Biochemist: The target is a ribonuclease P protein component from Bacteroidota: MRETLPKSEILRSKNTIDLLFKSGTALEEKPIKLLYLLFENTTGIEVGFTVPKKCFKKAHQRNLLRRRMKESFRKNKKHILPHLLSKNIQLKIFFIYTSSQTTDYKTIEHKIIVLLQRLIKVV

The starting design is a 68-residue minibinder: HETQAERDARAFERVARYVLRFVRADGDLDETHIEEIMAGVRANFGDRVPERSYRRLRRALREIKAAQ

Predicted structure:
Amino acid sequence: MRETLPKSEILRSKNTIDLLFKSGTALEEKPIKLLYLLFENTTGIEVGFTVPKKCFKKAHQRNLLRRRMKESFRKNKKHILPHLLSKNIQLKIFFIYTSSQTTDYKTIEHKIIVLLQRLIKVV
Amino acid sequence: HETQAERDARAFERVARYVLRFVRADGDLDETHIEEIMAGVRANFGDRVPERSYRRLRRALREIKAAQ
């Protein structure tokens, strides 16, 4: 079973990431915030994950939380594609960890599930 | 000169290719997910593509499911 997102789903463009932070629509389920941009007449999804240095100084802590968010998305992204297809839209999304306290995987996964459900309702 | 029908067919092929790449990467395709995907594609393209295009895509999805 694959443990990672395919390269085509990974958001890498610095310009797009900058635009997400400047103009993206926000949804929040503490300790996670989701930013998204919607594009019409195309299809697809690109996703990024960040844990700010101001929240955690040690890289291994940031990497652990980033991996938990990434795995949570990977396991729970299944229903996004049918919705994007029916609406003929593309999403570019970015998950941001917003707390200075670690959170276990089950809690992170629950919050990501709720964020994805809210996202589907509003796009 | 490309016709509207040819443009729609090419757009469908592009979407179908993306769908197949997406579900291959997931590795957890079931019949419910296939039907959700097909409903989404039909909502997008409707009668702009022939029914055989939808049948071909559904068949390809079932082949991926069987190979898991």
């Amino acid at each position: 079973m694959r443990e990672t997102l395919p390269k085509s789903e990974i958001l890498r463009s610095k310009n797009t990431i900058d635009l997400l932070f400047k103009s993206g629509t926000a949804l929040e389920e503490k300790p996670i915030k989701l930013l998204y941009l919607l594009f019409e007449n195309t299809t697809g999804i690109e996703v990024g994950f960040t844990v700010p240095k101001k929240c955690f100084k040690k890289a291994h802590q940031r990497n652990l939380l980033r991996r938990r968010m990434k795995e949570s998305f990977r396991k729970n992204k299944k229903h996004i594609l049918p919705h994007l297809l029916s609406k003929n839209i593309q999403l570019k999304i970015f998950f941001i960890y917003t707390s200075s306290q670690t959170t276990d995987y089950k809690t992170i996964e629950h919050k990501i599930i709720v964020l994805l459900q809210r996202l589907i309702k509003v796009v | 000169h490309e016709t509207q029908a040819e443009r729609d067919a090419r757009a469908f092929e592009r979407v179908a290719r993306y769908v197949l790449r997406f579900v291959r990467a997931d590795g957890d395709l079931d019949e419910t997910h296939i039907e959700e995907i097909m409903a989404g594609v039909r909502a997008n393209f409707g009668d702009r593509v022939p029914e055989r295009s939808y049948r071909r895509l559904r068949r390809a999805l079932r082949e991926i499911k069987a190979a898991q």

How does it sit?

Structural biologist: Its first two helices lie against the target's helical stretch from K77 to S86, reaching across to T43, G44 and I45. All structures and outcomes here are computed, not measured.

Biochemist: Binder Y18, in helix 1, packs against target T43, G44 and L81 and hydrogen-bonds to the I45 backbone. Does Y18F enhance binding?

Structural biologist: No, predicted binding is essentially unaltered, so the parent sequence stays. Phenylalanine keeps the packing and extends it to I45, suggesting that the hydroxyl is dispensable.

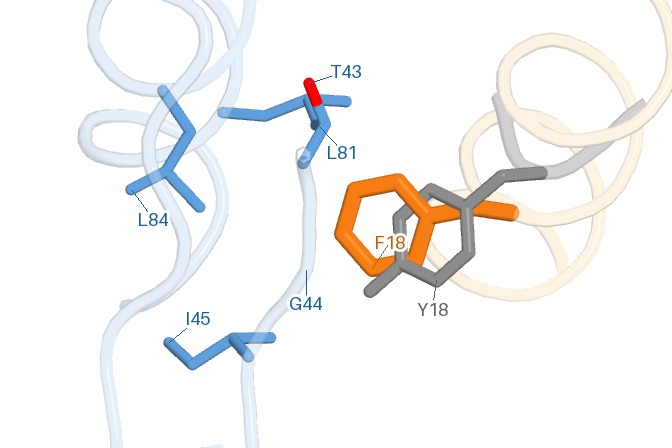
Y18F beside target T43, G44, I45 and L81, with the old side chain gray, the new one orange and target residues blue. Each close-up shows one of several predicted models, with close polar atoms joined by dashes; only those that persist from model to model count as bonds in the text.

Biochemist: Binder G40, in helix 2, grazes target P82, L85 and S86. Would G40L improve, impair or maintain binding?

Structural biologist: It is predicted to impair it greatly, and no reliable pose emerges. Glycine probably lets the helices approach more closely than leucine can.

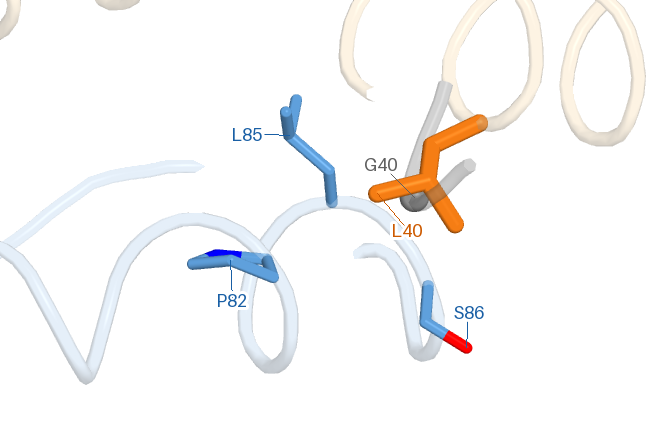
G40L beside target P82, L85 and S86.

Biochemist: The binder's loop residue D30 forms a salt bridge with target K78. Is D30W worse than the parent sequence?

Structural biologist: Yes, it is predicted to be worse, and its placement is uncertain. The charge is gone, and a bulky ring may fit this loop poorly.

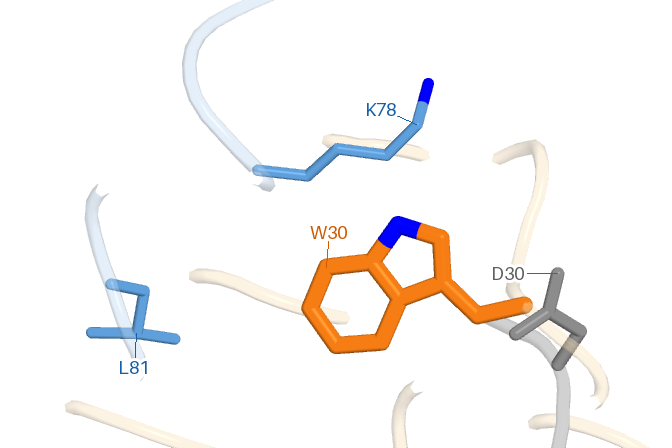
D30W beside target K78 and L81.

Biochemist: Binder R21 brushes target S8, while N44 hydrogen-bonds to the target's L85 backbone and rests against N88. Could R21Q, G40M and N44M together boost affinity?

Structural biologist: No, predicted binding drops sharply, with no dependable pose. Crowding at 40 would echo G40L, but the three effects can't be separated.

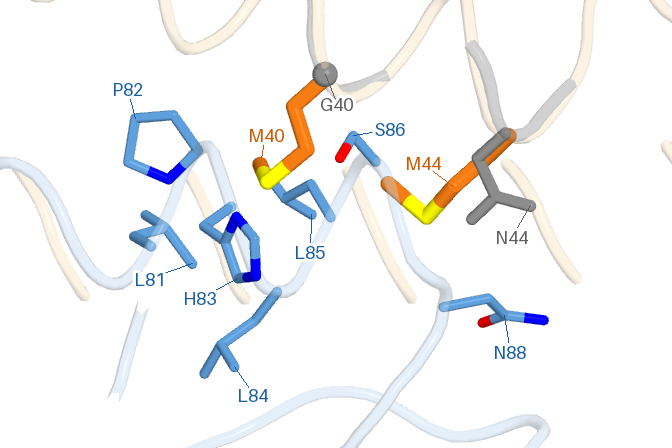
N44M and G40M near target P82, L85, S86 and N88, with the mutant laid onto the earlier design's pose.

Biochemist: Binder V19, in helix 1, touches target L85. Does V19I enhance binding?

Structural biologist: No, computed binding is greatly diminished, and the mutant finds no convincing pose. One extra carbon may overfill the space, though the contacts don't establish that.

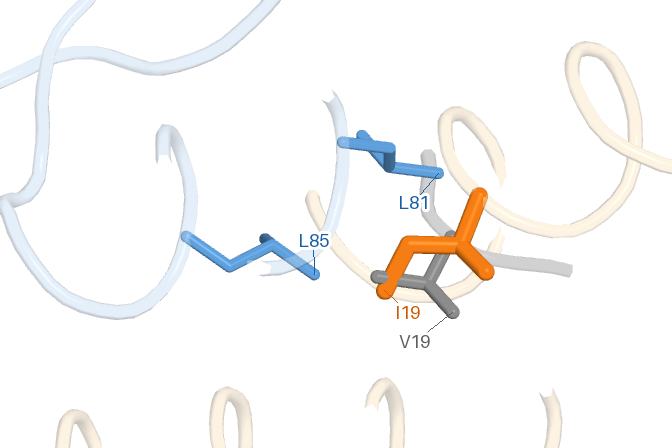
V19I beside target L81 and L85.

Biochemist: Binder F22, also in helix 1, lies against target E9, K77 and L81. What is your estimate for V19A, F22I and D30N together?

Structural biologist: They are expected to maintain binding, and the parent sequence stays. A19 still reaches L85, I22 keeps E9 and L81, and N30 has no lasting contact. In this combination, neither the ring nor the salt bridge seems essential.

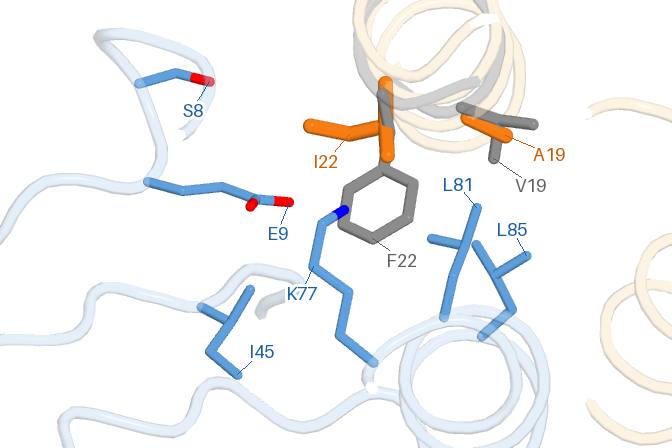
F22I and V19A near target E9, K77, L81 and L85.

Biochemist: Binder V41, in helix 2, also meets target L85. Is V41W worse?

Structural biologist: Yes, far worse in the prediction, with no trustworthy pose. Tryptophan is probably too large for the space beside L85.

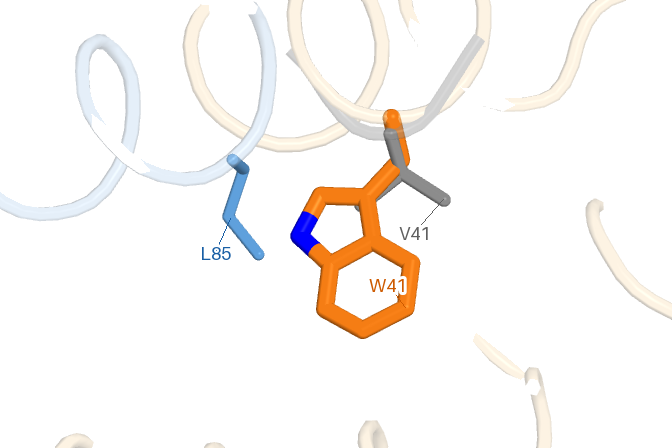
V41W beside target L85, with the mutant laid onto the earlier design's pose.

Biochemist: Binder H33, in helix 2, rests on target K78 and hydrogen-bonds to its backbone. Could H33Y boost affinity?

Structural biologist: Yes, a large boost is predicted, and this becomes the parent sequence. Tyrosine keeps both interactions and adds target P82, plausibly because its larger ring covers more nonpolar surface. Binder F22 and D28 also gain contact with K78, while D30 loses its salt bridge.

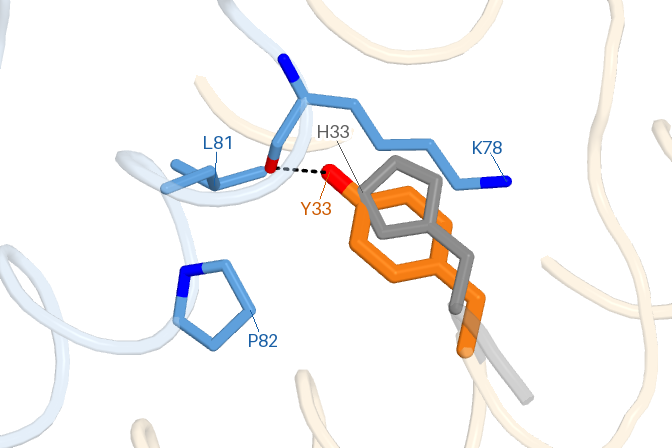
H33Y beside target K78, L81 and P82.

Biochemist: Back at binder Y18, with its ring against target T43, G44 and L81, does Y18E enhance binding?

Structural biologist: No, predicted binding is diminished. Glutamate retains only T43, and a charged group is probably a poor cover for this largely nonpolar patch.

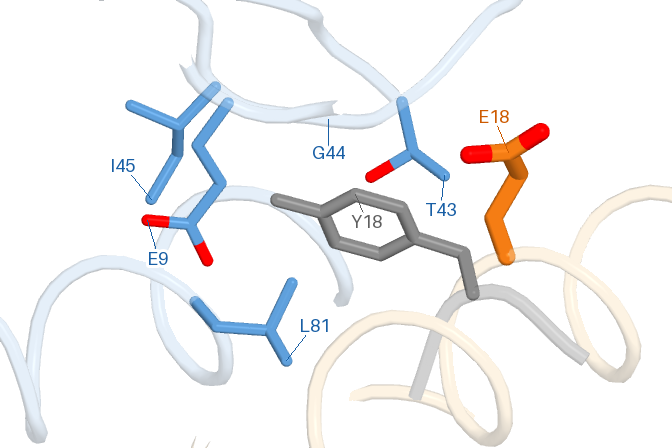
Y18E near target T43, G44, I45 and L81.

Biochemist: Binder A25 touches target P6, A43 touches S86, and V19 sits on L85. How would V19L, A25Q and A43N fare together?

Structural biologist: They are predicted to impair binding severely. Yet L19 adds target L81, Q25 hydrogen-bonds to S8 and N43 to S86. Binder Y18 loses L81, so the bigger side chains may displace existing packing, but none can be singled out.

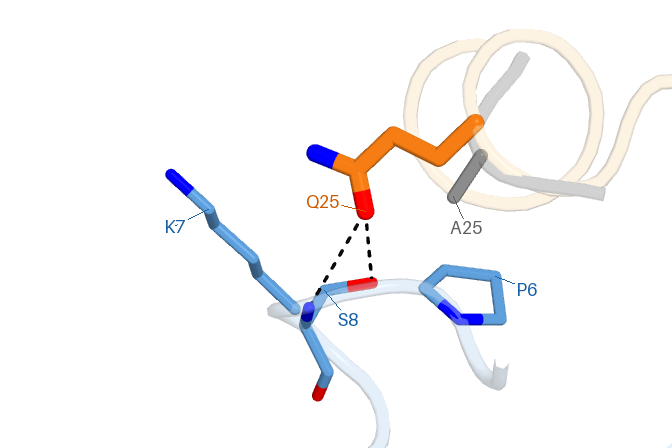
A25Q near target P6, K7 and S8, with the old binder laid onto the new pose.

Biochemist: Binder E36, in helix 2, lies against target P82. Is E36F worse?

Structural biologist: Yes, it is modelled as worse. Phenylalanine still touches only P82, so the contacts don't explain the loss.

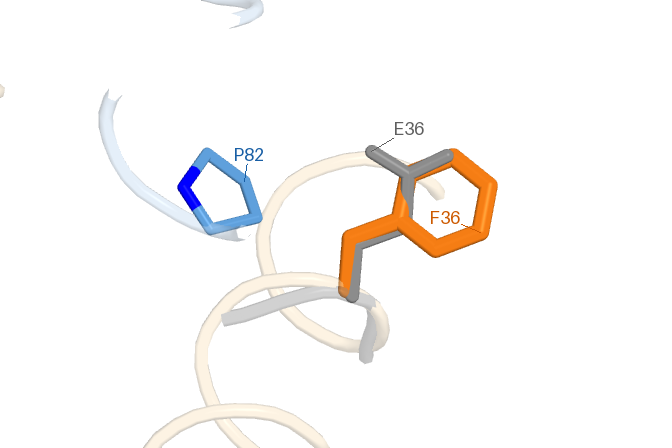
E36F beside target P82.

Biochemist: Binder F22 now touches target E9, K77, K78 and L81. Could F22S boost affinity?

Structural biologist: Yes, predicted binding improves, and this is the new parent sequence, with Y33 retained. Serine trades the packing for a hydrogen bond to E9. Binder D26 and D30 form salt bridges with K77 and K78, so polar pairing may outweigh the lost ring.

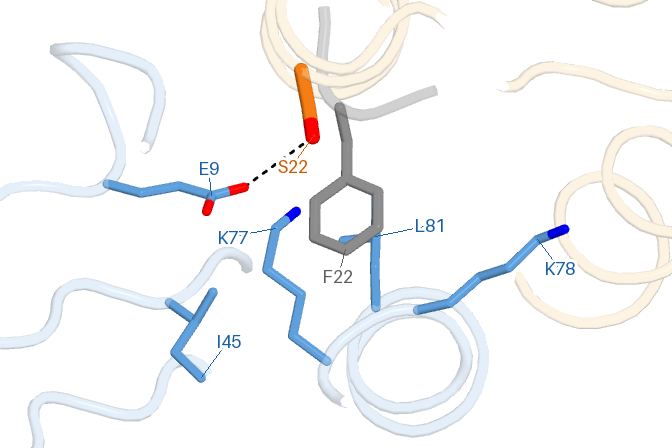
F22S near target E9, K77, K78 and L81.

Biochemist: Binder V15, in helix 1, now touches target T43. Does V15L enhance binding?

Structural biologist: No, computed binding is diminished. Leucine keeps T43 and adds L85, so the contacts offer no clear reason.

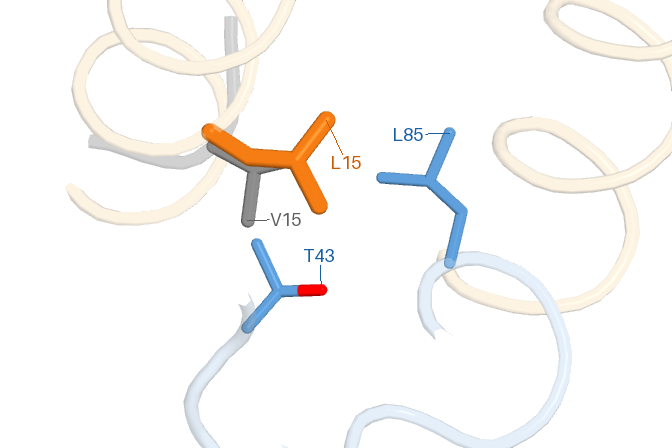
V15L beside target T43 and L85.

Biochemist: Binder Y18 covers target T43, G44 and L81, S22 bonds to E9, and N44 bonds to N88 and the L85 backbone. What do you expect from Y18L, S22F and N44R?

Structural biologist: A large loss of predicted binding. F22 regains its packing, but L18 holds only T43, and R44 bonds to T43 and N88 while giving up the L85 backbone. Either loss could contribute, as could removing serine.

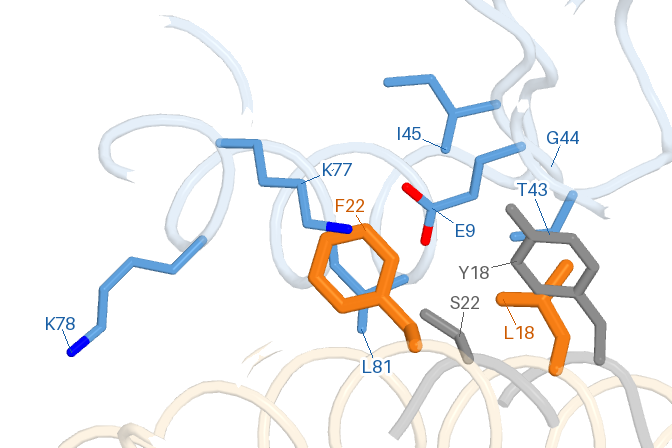
Y18L and S22F near target E9, T43, K77 and L81.

Biochemist: Binder V19 meets target L85, R21 skims S8, and D26 pairs with K77 while lying near the like-charged E9. Is the mutant with V19Y, R21K and D26E worse?

Structural biologist: Yes, much worse by prediction, and it has no credible pose. Bulk at 19 is a suspect, given V19I, but isn't isolated here.

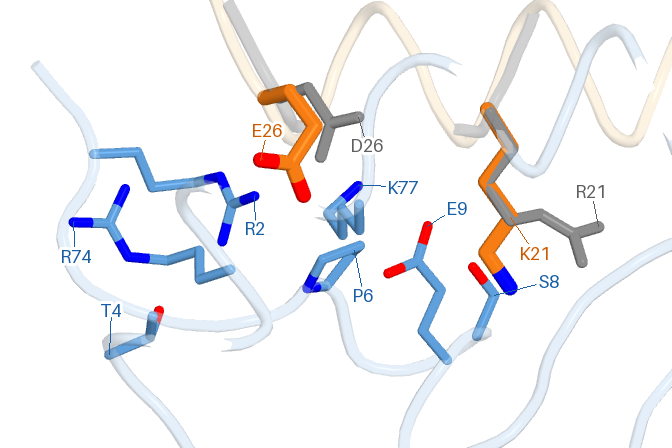
D26E and R21K near target S8, E9, R74 and K77, with the mutant laid onto the earlier design's pose.

Biochemist: Take binder Y18 by target L81, S22 by E9 and N44 by L85 and N88 again. Could Y18F, S22F and N44Q boost affinity?

Structural biologist: Yes, binding is predicted to improve, and all three carry forward. F18 covers target T43, G44, I45 and L81, and F22 packs against I45, K77 and L81. Q44 keeps the L85 backbone bond and adds one to T43. Binder V19 and I37 also reach L81, while the D26 and D30 salt bridges go. Fuller burial of L81 may help, but no single substitution earns the credit.

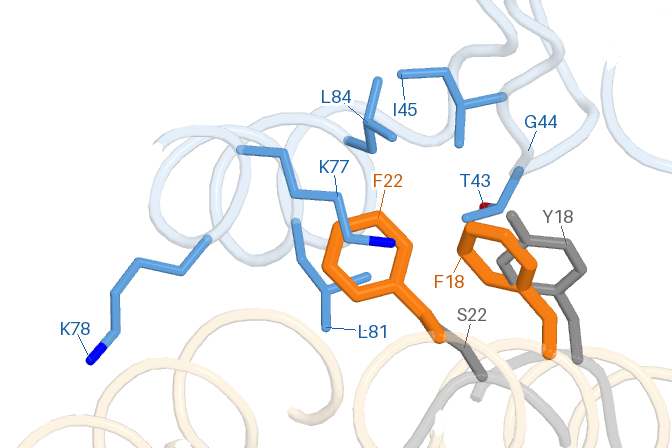
Y18F and S22F near target T43, I45, K77 and L81.

Biochemist: Which design is best overall?

Structural biologist: That mutant, with a confidently modelled interface and predicted binding far better than at the start. Position 22 is phenylalanine again, so its net substitutions are Y18F, H33Y and N44Q: HETQAERDARAFERVARFVLRFVRADGDLDETYIEEIMAGVRAQFGDRVPERSYRRLRRALREIKAAQ

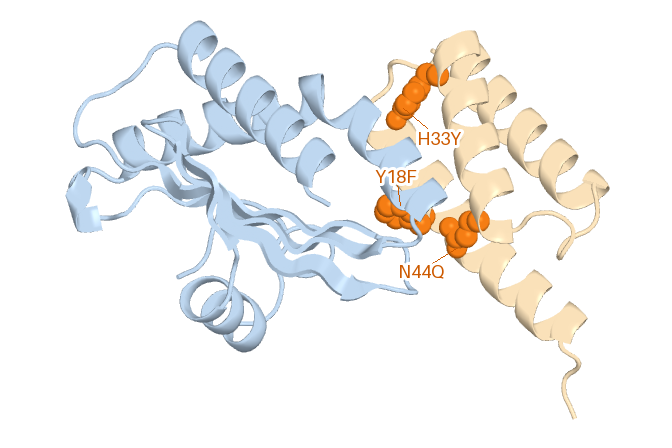
The final complex, with the target pale blue, the binder pale orange and side chains that differ from the start as orange spheres.

Biochemist: So what does this target want from a binder?

Structural biologist: The predictions favor nonpolar cover for target L81 and L85, with an aromatic ring at binder position 18 and compact valines at 19 and 41. Tyrosine at 33, spanning target K78 and P82, gives the clearest single gain. Position 22 takes serine or phenylalanine depending on its neighbors, and an amide at 44 suits the target's L85 backbone.

They favor keeping glycine at 40 and disfavor larger side chains at 15, 19 and 41, glutamate at 18, tryptophan at 30 and phenylalanine at 36. Salt bridges to the target's lysines appear optional, and extra contacts alone don't ensure better predicted binding.